# Editing a minibinder against an ArgP/LysG family regulator

The target was an ArgP/LysG family DNA-binding transcriptional regulator from Pseudomonadota, possibly a single domain of it. Its site spanned helices, strands and loops, mixing hydrophobic and polar side chains.

Target sequence: MSLLSPQVRAFIAVLEEASFERAAKRLSITPSAVSQRIKQLEEKVGQLLVIRQFPCQPTPAGEKLLSRVKPMSLLEAEVLEDFMPEADNMAHAKTFSIAVNEDSLSTWLLGALSDLYQEHNHQFDIQIDNEDFTVEHLKNGTVIGALTSEKKPLQGCVSHSIGAMRYFAVATPEFYQQYFKHGLTKEAFRQAPMLDYDHKDLLQRNFIEMIINQPVFPTCVHYIPSALGLVDAVKNQMGWCVTQEGLVGNAIESGDLINIAPNVFMDVPLYWQHAGVRSRVLEQITRAFFNHSASVLYR

Starting minibinder, 83 residues: RRFFSYYIMRVDNIKDDDDGNLYNVYVVFYKGYRLKFYRNLKTGRIDKVRIYNKDGELLKEIDVDLDVSDLDSDLFDELLKKV

This is the structural model for those sequences.
């Protein structure tokens, strides 16, 4: 059962599957029927909406339309659940695409998603990106919500402040004794092996500049592109790094790791942005995110 | 992790030589400037901001009355208009 037109449903399916053949299978119609429905929608709108290639991609007009009809599809599912729960064997649990940063995924996010799955049978297709790029997935319609460092809501969206991610520098006590026991000096930072996420990671270098007010080029740098991998490298005494507090809280409490500069930390504000519709699902997700992030993020 | 529109570094328990008060200093890196917000530990309020250019030169000191929750890009843009 569907309340949206067959043309809109085909449009969403083609872009979500990135394939006319997979969309056709999903809709239980032929690929030629999918193509005709897309053509009919394009004629009504007066613009091309889908670039017909593999993988299929939206045009700029298609991105705008997708970002607006995806919230409509979400509300449609809620209406059908309320009025037709037993009559419709489209028991395909709704899968919600959300763009997130890795540090949230590695700390508080999965607890919230687990509760949403167990309480409401919500399912998730998580897309990881840098905090500054997650909002682009919301803009182009590929996700219904995004965790982002951008405060200002996109047009048609709302933005919720959920707190700040706190970062500080960590090392094992043994590593600290070897490199930092005489202070956090220029020479100490030059000699101590440093761990970066990748070649664009500035957190460790900004931390050094904050403490000694000048840049340093360490003699040894390891590049480990994993938030949890960086923590494991620190625990194996490969170096020191700046990491999110939620990844190391237990290790700090146990004494396995130490904060090498207890009065210096970095806060990165984090926002939950989603489509600006009144949706039970979005309210449930927003509440779960707010509740589960409270133990990790600073408000 | 590689690029943020801005971020806030905090340094706790800084004594300001000019007035002798203790502060938590919030350092914001934004649009090539460094904005230092001084949160007075007695009041819990940010009562002054010092704005520095990329070369570390003090451009302006502004008296304010802010909460930490007020720190956002809109505020930073407003303060930078005064430089």
């Amino acid at each position: 059962m569907s309340l949206l037109s067959p043309q809109v449903r085909a449009f969403i399916a083609v872009l979500e599957e990135a394939s006319f053949e997979r969309a056709a299978k999903r809709l239980s119609i032929t690929p030629s029927a999918v193509s005709q429905r897309i053509k009919q929608l394009e004629e009504k709108v007066g613009q091309l909406l889908v670039i017909r290639q593999f993988p299929c991609q939206p045009t700029p007009a298609g991105e705008k339309l997708l970002s607006r009809v995806k919230p409509m599809s979400l509300l449609e599912a809620e209406v059908l659940e309320d009025f037709m729960p037993e009559a419709d064997n489209m028991a395909h649990a709704k899968t919600f695409s959300i763009a997130v940063n890795e540090d949230s995924l590695s700390t508080w996010l999965l607890g919230a998603l687990s509760d949403l799955y167990q309480e409401h049978n919500h399912q998730f297709d998580i897309q990881i990106d840098n905090e500054d790029f997650t909002v682009e997935h919301l803009k182009n319609g590929t996700v219904i919500g995004a965790l982002t460092s951008e405060k200002k809501p996109l047009q048609g969206c709302v933005s919720h402040s959920i707190g700040a991610m706190r970062y500080f520098a960590v090392a094992t006590p043994e590593f600290y004794q070897q490199y930092f026991k005489h202070g956090l000096t220029k020479e100490a930072f030059r000699q101590a092996p440093m761990l970066d996420y990748d070649h664009k990671d500035l957190l460790q270098r900004n931390f050094i500049e904050m403490i000694i007010n000048q840049p340093v080029f360490p003699t040894c740098v390891h590049y480990i592109p994993s938030a949890l991998g960086l923590v494991d490298a620190v625990k194996n005494q490969m170096g020191w790094c700046v990491t999110q507090e939620g990844l190391v809280g237990n290790a700090i409490e146990s004494g396995d790791l130490i904060n090498i500069a207890p009065n210096v930390f970095m806060d990165v504000p984090l926002y939950w942005q989603h489509a600006g519709v009144r949706s039970r699902v979005l309210e449930q997700i927003t509440r779960a995110f707010f509740n589960h992030s409270a133990s990790v993020l600073y408000r | 992790r590689r690029f943020f529109s801005y971020y806030i570094m905090r340094v706790d328990n800084i004594k300001d030589d000019d007035d002798g008060n203790l502060y938590n200093v919030y350092v914001v890196f934004y649009k090539g400037y460094r904005l230092k917000f001084y949160r007075n530990l007695k009041t819990g309020r940010i009562d002054k901001v010092r704005i520095y250019n990329k070369d570390g030169e003090l451009l302006k000191e502004i008296d304010v009355d802010l909460d930490v929750s007020d720190l956002d890009s809109d505020l930073f843009d407003e303060l930078l208009k005064k430089v």

All structures and binding effects described here were computed, and none was measured. Each mutant was made from the current lead, the best design up to that point, and compared with it. Edited positions always belong to the binder.

## V11L + D74E

V11 lay in the binder's first strand and D74 in its helix. Neither had assignable contacts, because the starting design could not be placed reliably on the target. The pair was predicted to be neutral. These conservative edits left the placement uncertain and were not kept.

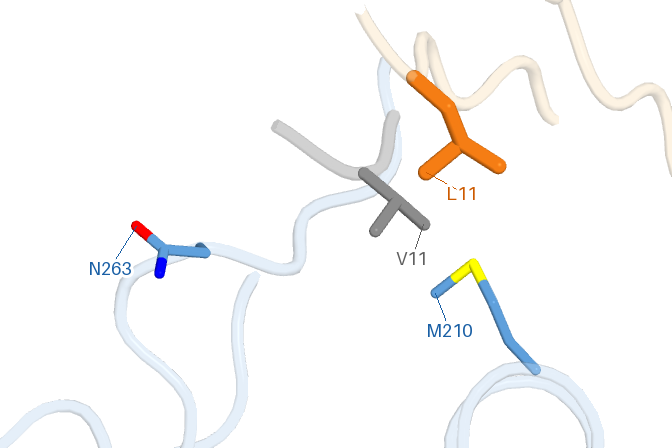
V11L near target M210 and N263, with the old side chain gray, the new one orange and target residues blue. Here and below, any dashes link polar atoms that lie close in one sampled model; the description keeps to bonds found in a majority of the models.

## D12F + D72R

These edits replaced aspartates in the first strand and a loop, both without known partners. The mutant was a poorer predicted binder. It also lacked a reliable placement, so contacts offered no explanation.

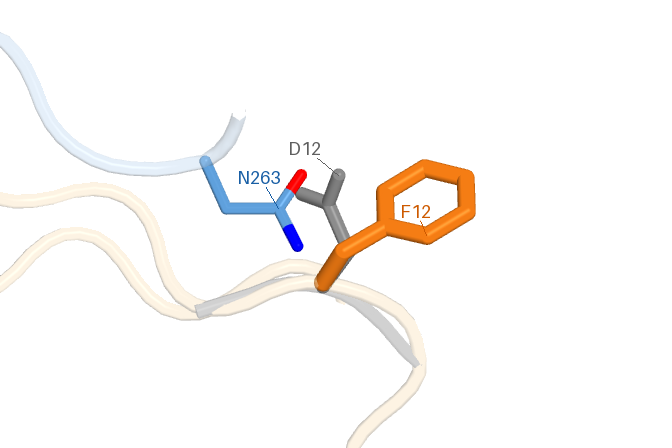
D12F near target N263, with the old binder laid onto the new pose.

## R1S + F3H

R1 and F3 belonged to the N-terminal loop, whose contacts were likewise undefined. Replacing them was predicted to be beneficial, and the mutant became the current lead. A defined complex emerged, with S1 against target N130 and H3 against target E131. Smaller, polar side chains may have suited this polar patch, although neither edit was tested alone.

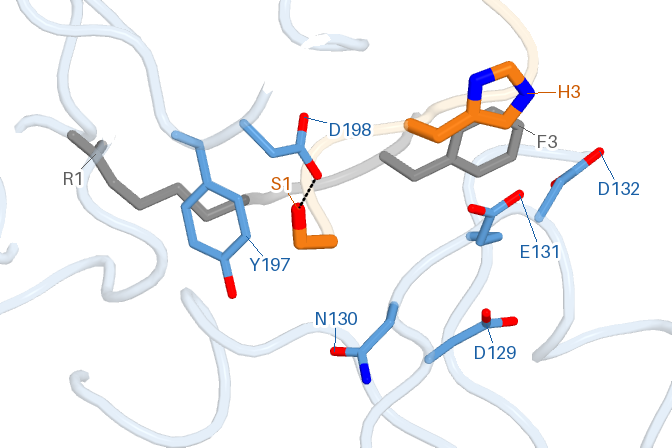
R1S + F3H near target N130, E131, D132 and Y197, with the old binder laid onto the new pose.

## S5A + R10Y

Loop residue S5 hydrogen-bonded to target S149 through both backbone and side chain, and touched target E150. R10, in the first strand, paired its backbone with target F265 and rested against that residue. The result was a better predicted binder, and both edits were carried forward.

A5 kept the backbone bond to S149, suggesting that the serine hydroxyl was dispensable. Y10 retained the contacts with F265, where an aromatic neighbor may have fitted better. The backbones of binder S1 and R2 also gained bonds to target N130 and E131, respectively.

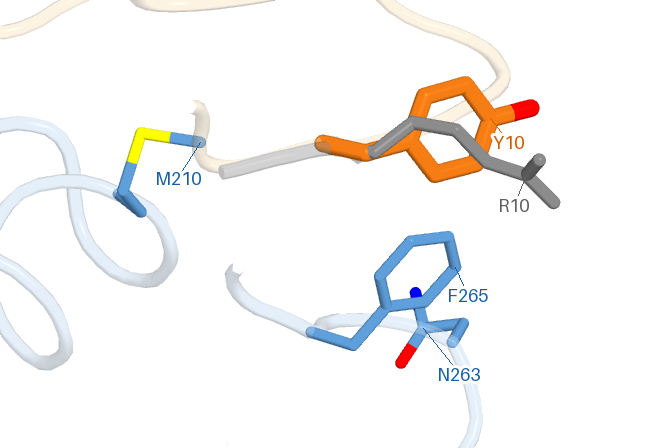
R10Y with target M210, N263 and F265.

## S1W + S73L

S1 bonded to target N130 and lay against target Y197, while S73 in the helix only grazed target K151. Together, the edits were predicted to be strongly deleterious. W1 touched target E131 instead, L73 found no lasting partner, and binder R2 and H3 lost backbone bonds to target E131 and D132. The bulky indole may have displaced the N-terminal loop.

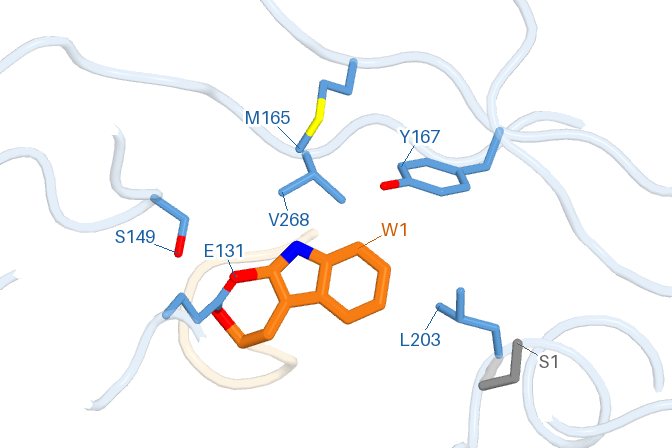
S1W with target E131, S149, Y167 and L203, with the old binder laid onto the new pose.

## F4P + A5S + F29S

Loop residue F4 sat among target E131, Y167, L203 and V268. A5 bonded to target S149, and F29, in the second strand, leaned on target N206. This mutant was a far poorer predicted binder. P4 reached only V268, S5 kept the backbone bond, and S29 fell out of contact. Removing both aromatic rings probably left too little surface buried.

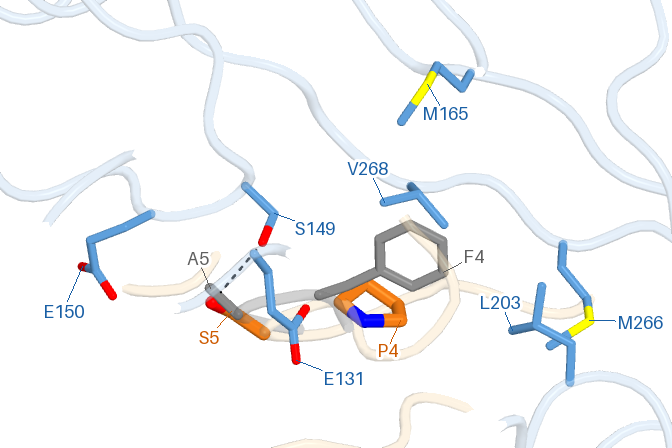
F4P + A5S among target E131, S149, L203 and V268.

## M9I + K36Y + K54S

M9, in the first strand, contacted target N206, F207, M210 and M266. K36, in the third strand, brushed target N213, and loop residue K54 had no stable partner. The combination was predicted to be strongly beneficial and became the current lead.

I9 kept the methionine's partners except F207, Y36 lightly touched M210, and S54 stayed unengaged. Binder D12 gained packing against target N263, and binder D74 a salt bridge to target K152. Isoleucine, being β-branched, may have steadied the strand, but its share of the gain could not be separated.

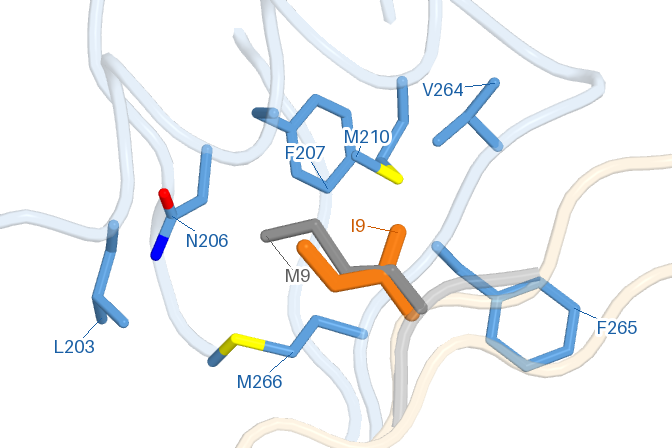
M9I among target N206, F207, M210 and M266.

## D12L + D74E

D12 lay against target N263 and paired with its backbone, while D74 formed salt bridges with target K151 and K152. A far poorer predicted binder resulted. L12 preserved the contacts with N263, but E74 lost the salt bridges despite its unchanged charge. That loss may have contributed, although the contacts alone did not establish the cause.

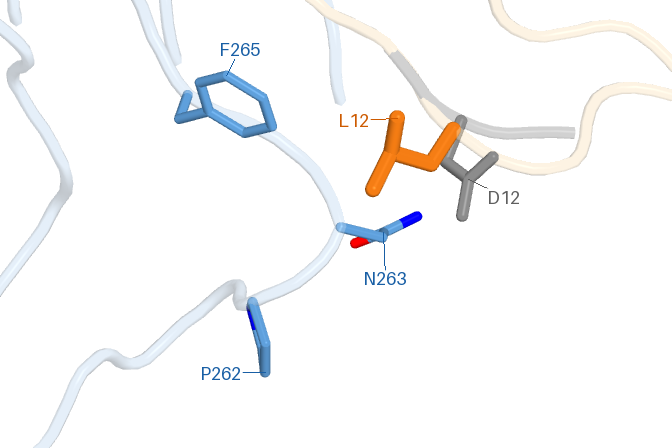
D12L beside target P262, N263 and F265.

## I9Y + Y10T + F29Y

I9 touched target N206, M210 and M266, Y10 paired with target F265, and F29 met N206. The edits were predicted to be strongly deleterious. All these contacts survived, and Y9 added a hydrogen bond to the backbone of target F207. However, binder Y6 lost its bond to target Y271, and D74 its bridge to target K151. Accommodating a larger residue at position 9 may have shifted the binder.

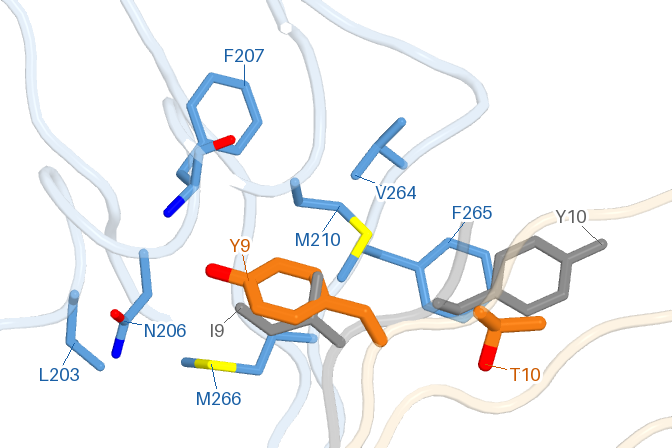
I9Y + Y10T with target N206, F207, M210, F265 and M266.

## S1R + Y10R

Both edits restored starting residues. In the current lead, S1 only skimmed target Y197, and Y10 lay along target F265. The reversion was a much poorer predicted binder, even though R1 gained a salt bridge to target D103 and packed against target N130 and Y197. R10 kept the F265 contacts, while binder D74 lost its bridge to target K152. The new ion pair apparently could not offset that loss or the removal of the tyrosine ring.

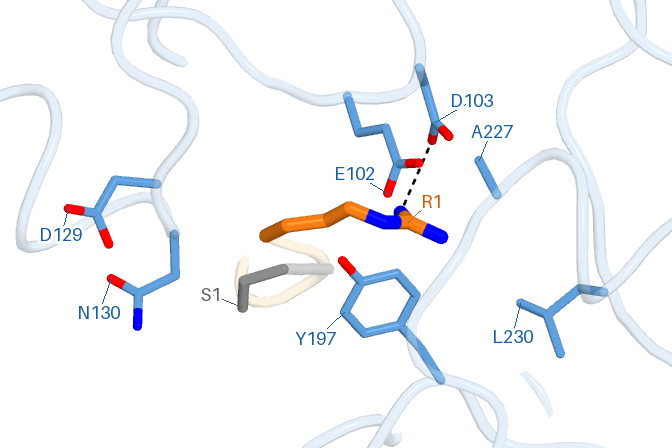
S1R near target E102, D103, N130 and Y197.

## Y7R + I9L + S73A

Loop residue Y7 packed against target L203, M266 and V268 and hydrogen-bonded to target N206. I9 touched target N206, M210 and M266, while S73 grazed target E150, K151 and K152. This set was predicted to be strongly deleterious, and the binder could no longer be placed reliably. Putting a charged arginine on a hydrophobic patch was a plausible cause, though not an isolated one.

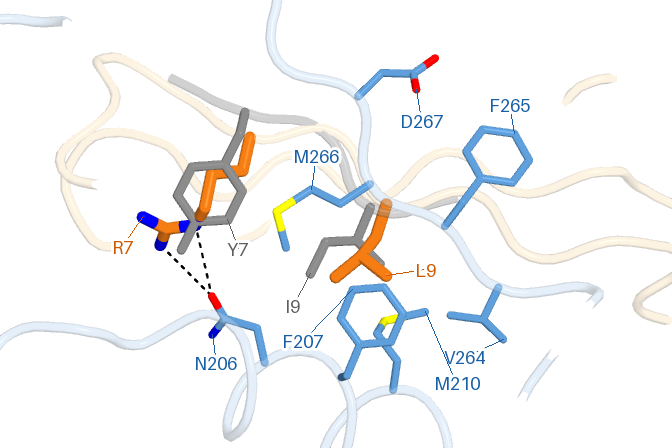
Y7R + I9L with target N206, M210, M266 and D267.

## F4Y + I8P + V27I

F4 contacted target M165 and V268, first-strand I8 paired with the backbone of target D267, and second-strand V27 touched target M210. The mutant was a far poorer predicted binder, with no dependable placement. Proline lacks an amide hydrogen and fits strands badly, so I8P may have broken the backbone pairing.

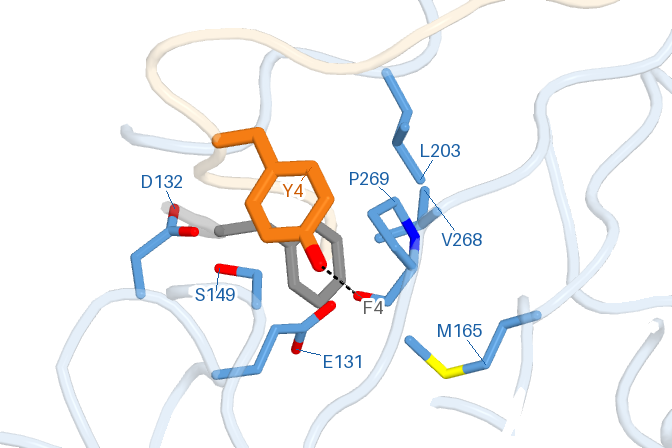
F4Y with target E131, S149, M165 and V268.

## F4Y + D12N + Y36A

F4 rested on target M165 and V268, D12 paired with target N263, and Y36 just reached target M210. These edits were predicted to be strongly deleterious. Y4 added contacts with target S149 and Y167, including a hydrogen bond to the latter, but N12 lost the backbone pairing and A36 made no lasting contact. Fraying at the strand's end may have outweighed the gains, or the added hydroxyl may have shifted the loop.

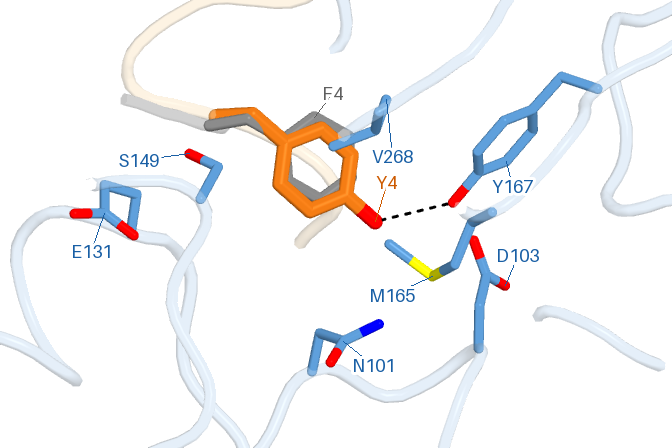
F4Y among target S149, M165, Y167 and V268.

## H3F + Y10M

H3 now lay against target K200, and Y10 against target F265. The mutant was a poorer predicted binder. F3 touched target D132 instead, while M10 kept the pairing and packing with F265. A nonpolar ring beside an aspartate, or a flexible chain in place of tyrosine, could have explained the decline.

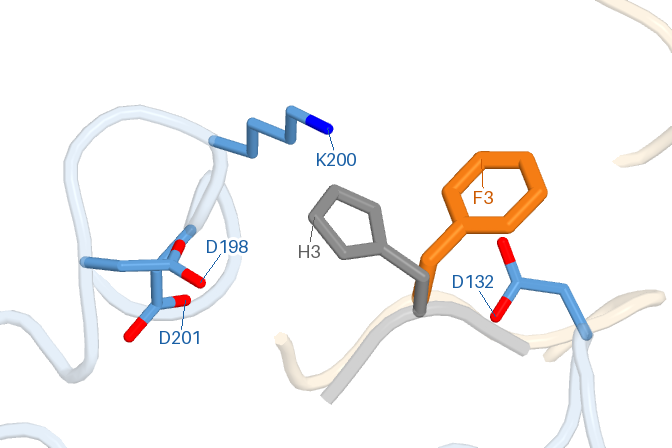
H3F near target D132, D198, K200 and D201.

## R34P + D74L

R34, in the third strand, hydrogen-bonded to target N206 and formed a salt bridge with target E209. D74 paired with target K151 and K152. Replacing both was predicted to be strongly deleterious. Neither new residue held a contact, so lost charge pairing was a likely cause, perhaps compounded by proline distorting the strand.

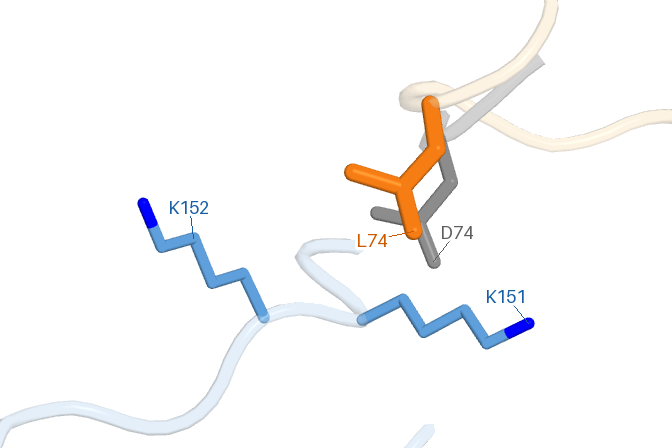
D74L with target K151 and K152.

## D12L + Y26L + D74E

D12 paired with target N263, D74 bridged to target K151 and K152, and Y26, in the second strand, had no persistent target contact. The combination was predicted to be beneficial and became the current lead. L12 kept the N263 contacts and also reached target F265, while neither L26 nor E74 engaged the target. Binder Y10 and F29 gained packing against target D267 and M210, respectively.

D12L + D74E had been predicted to be strongly deleterious in the same lead, so Y26L made the difference in this background. Its effect was presumably indirect, perhaps through the packing of the binder's own sheet.

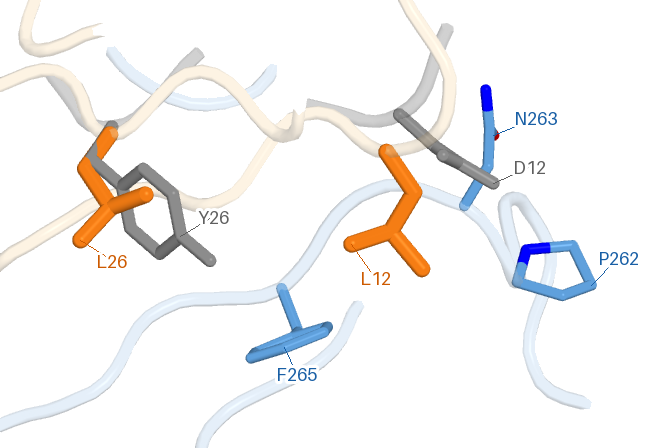
D12L + Y26L with target P262, N263 and F265.

## The final design and what the target favored

The last mutant was the best overall, a far better predicted binder than the start, with a confidently modelled interface. It carried R1S + F3H + S5A + M9I + R10Y + D12L + Y26L + K36Y + K54S + D74E.

Final sequence: SRHFAYYIIYVLNIKDDDDGNLYNVLVVFYKGYRLYFYRNLKTGRIDKVRIYNSDGELLKEIDVDLDVSDLDSELFDELLKKV

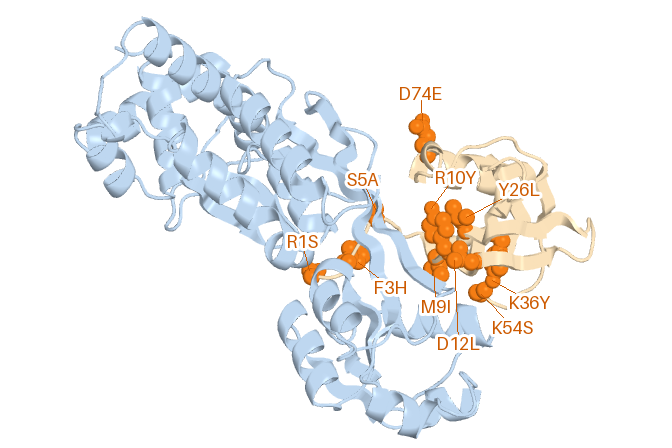
The final complex, with the target pale blue, the binder pale orange and side chains that differ from the start as orange spheres.

The predictions favored a binder strand whose positions 8, 10 and 12 paired with the backbones of target D267, F265 and N263. Hydrophobic side chains surrounded this pairing: binder F4 against target M165, Y167 and V268, binder Y7 against target L203 and M266, and binder I9, V11, V27 and F29 around target M210. The better designs had a small residue at position 1, histidine at 3, isoleucine at 9 and tyrosine at 10, although each arrived with other edits.

At the rim, binder R2, R34 and D72 supplied charges complementary to target D201, E209 and K151, respectively. The salt bridges of position 74 were given up without a net predicted penalty only in the mutant carrying Y26L.

The predictions disfavored mutants with proline at 4, 8 or 34, bulky residues at 1, tyrosine at 4 or 9, or arginine at 7. An added hydrogen bond or salt bridge did not by itself ensure a better predicted binder.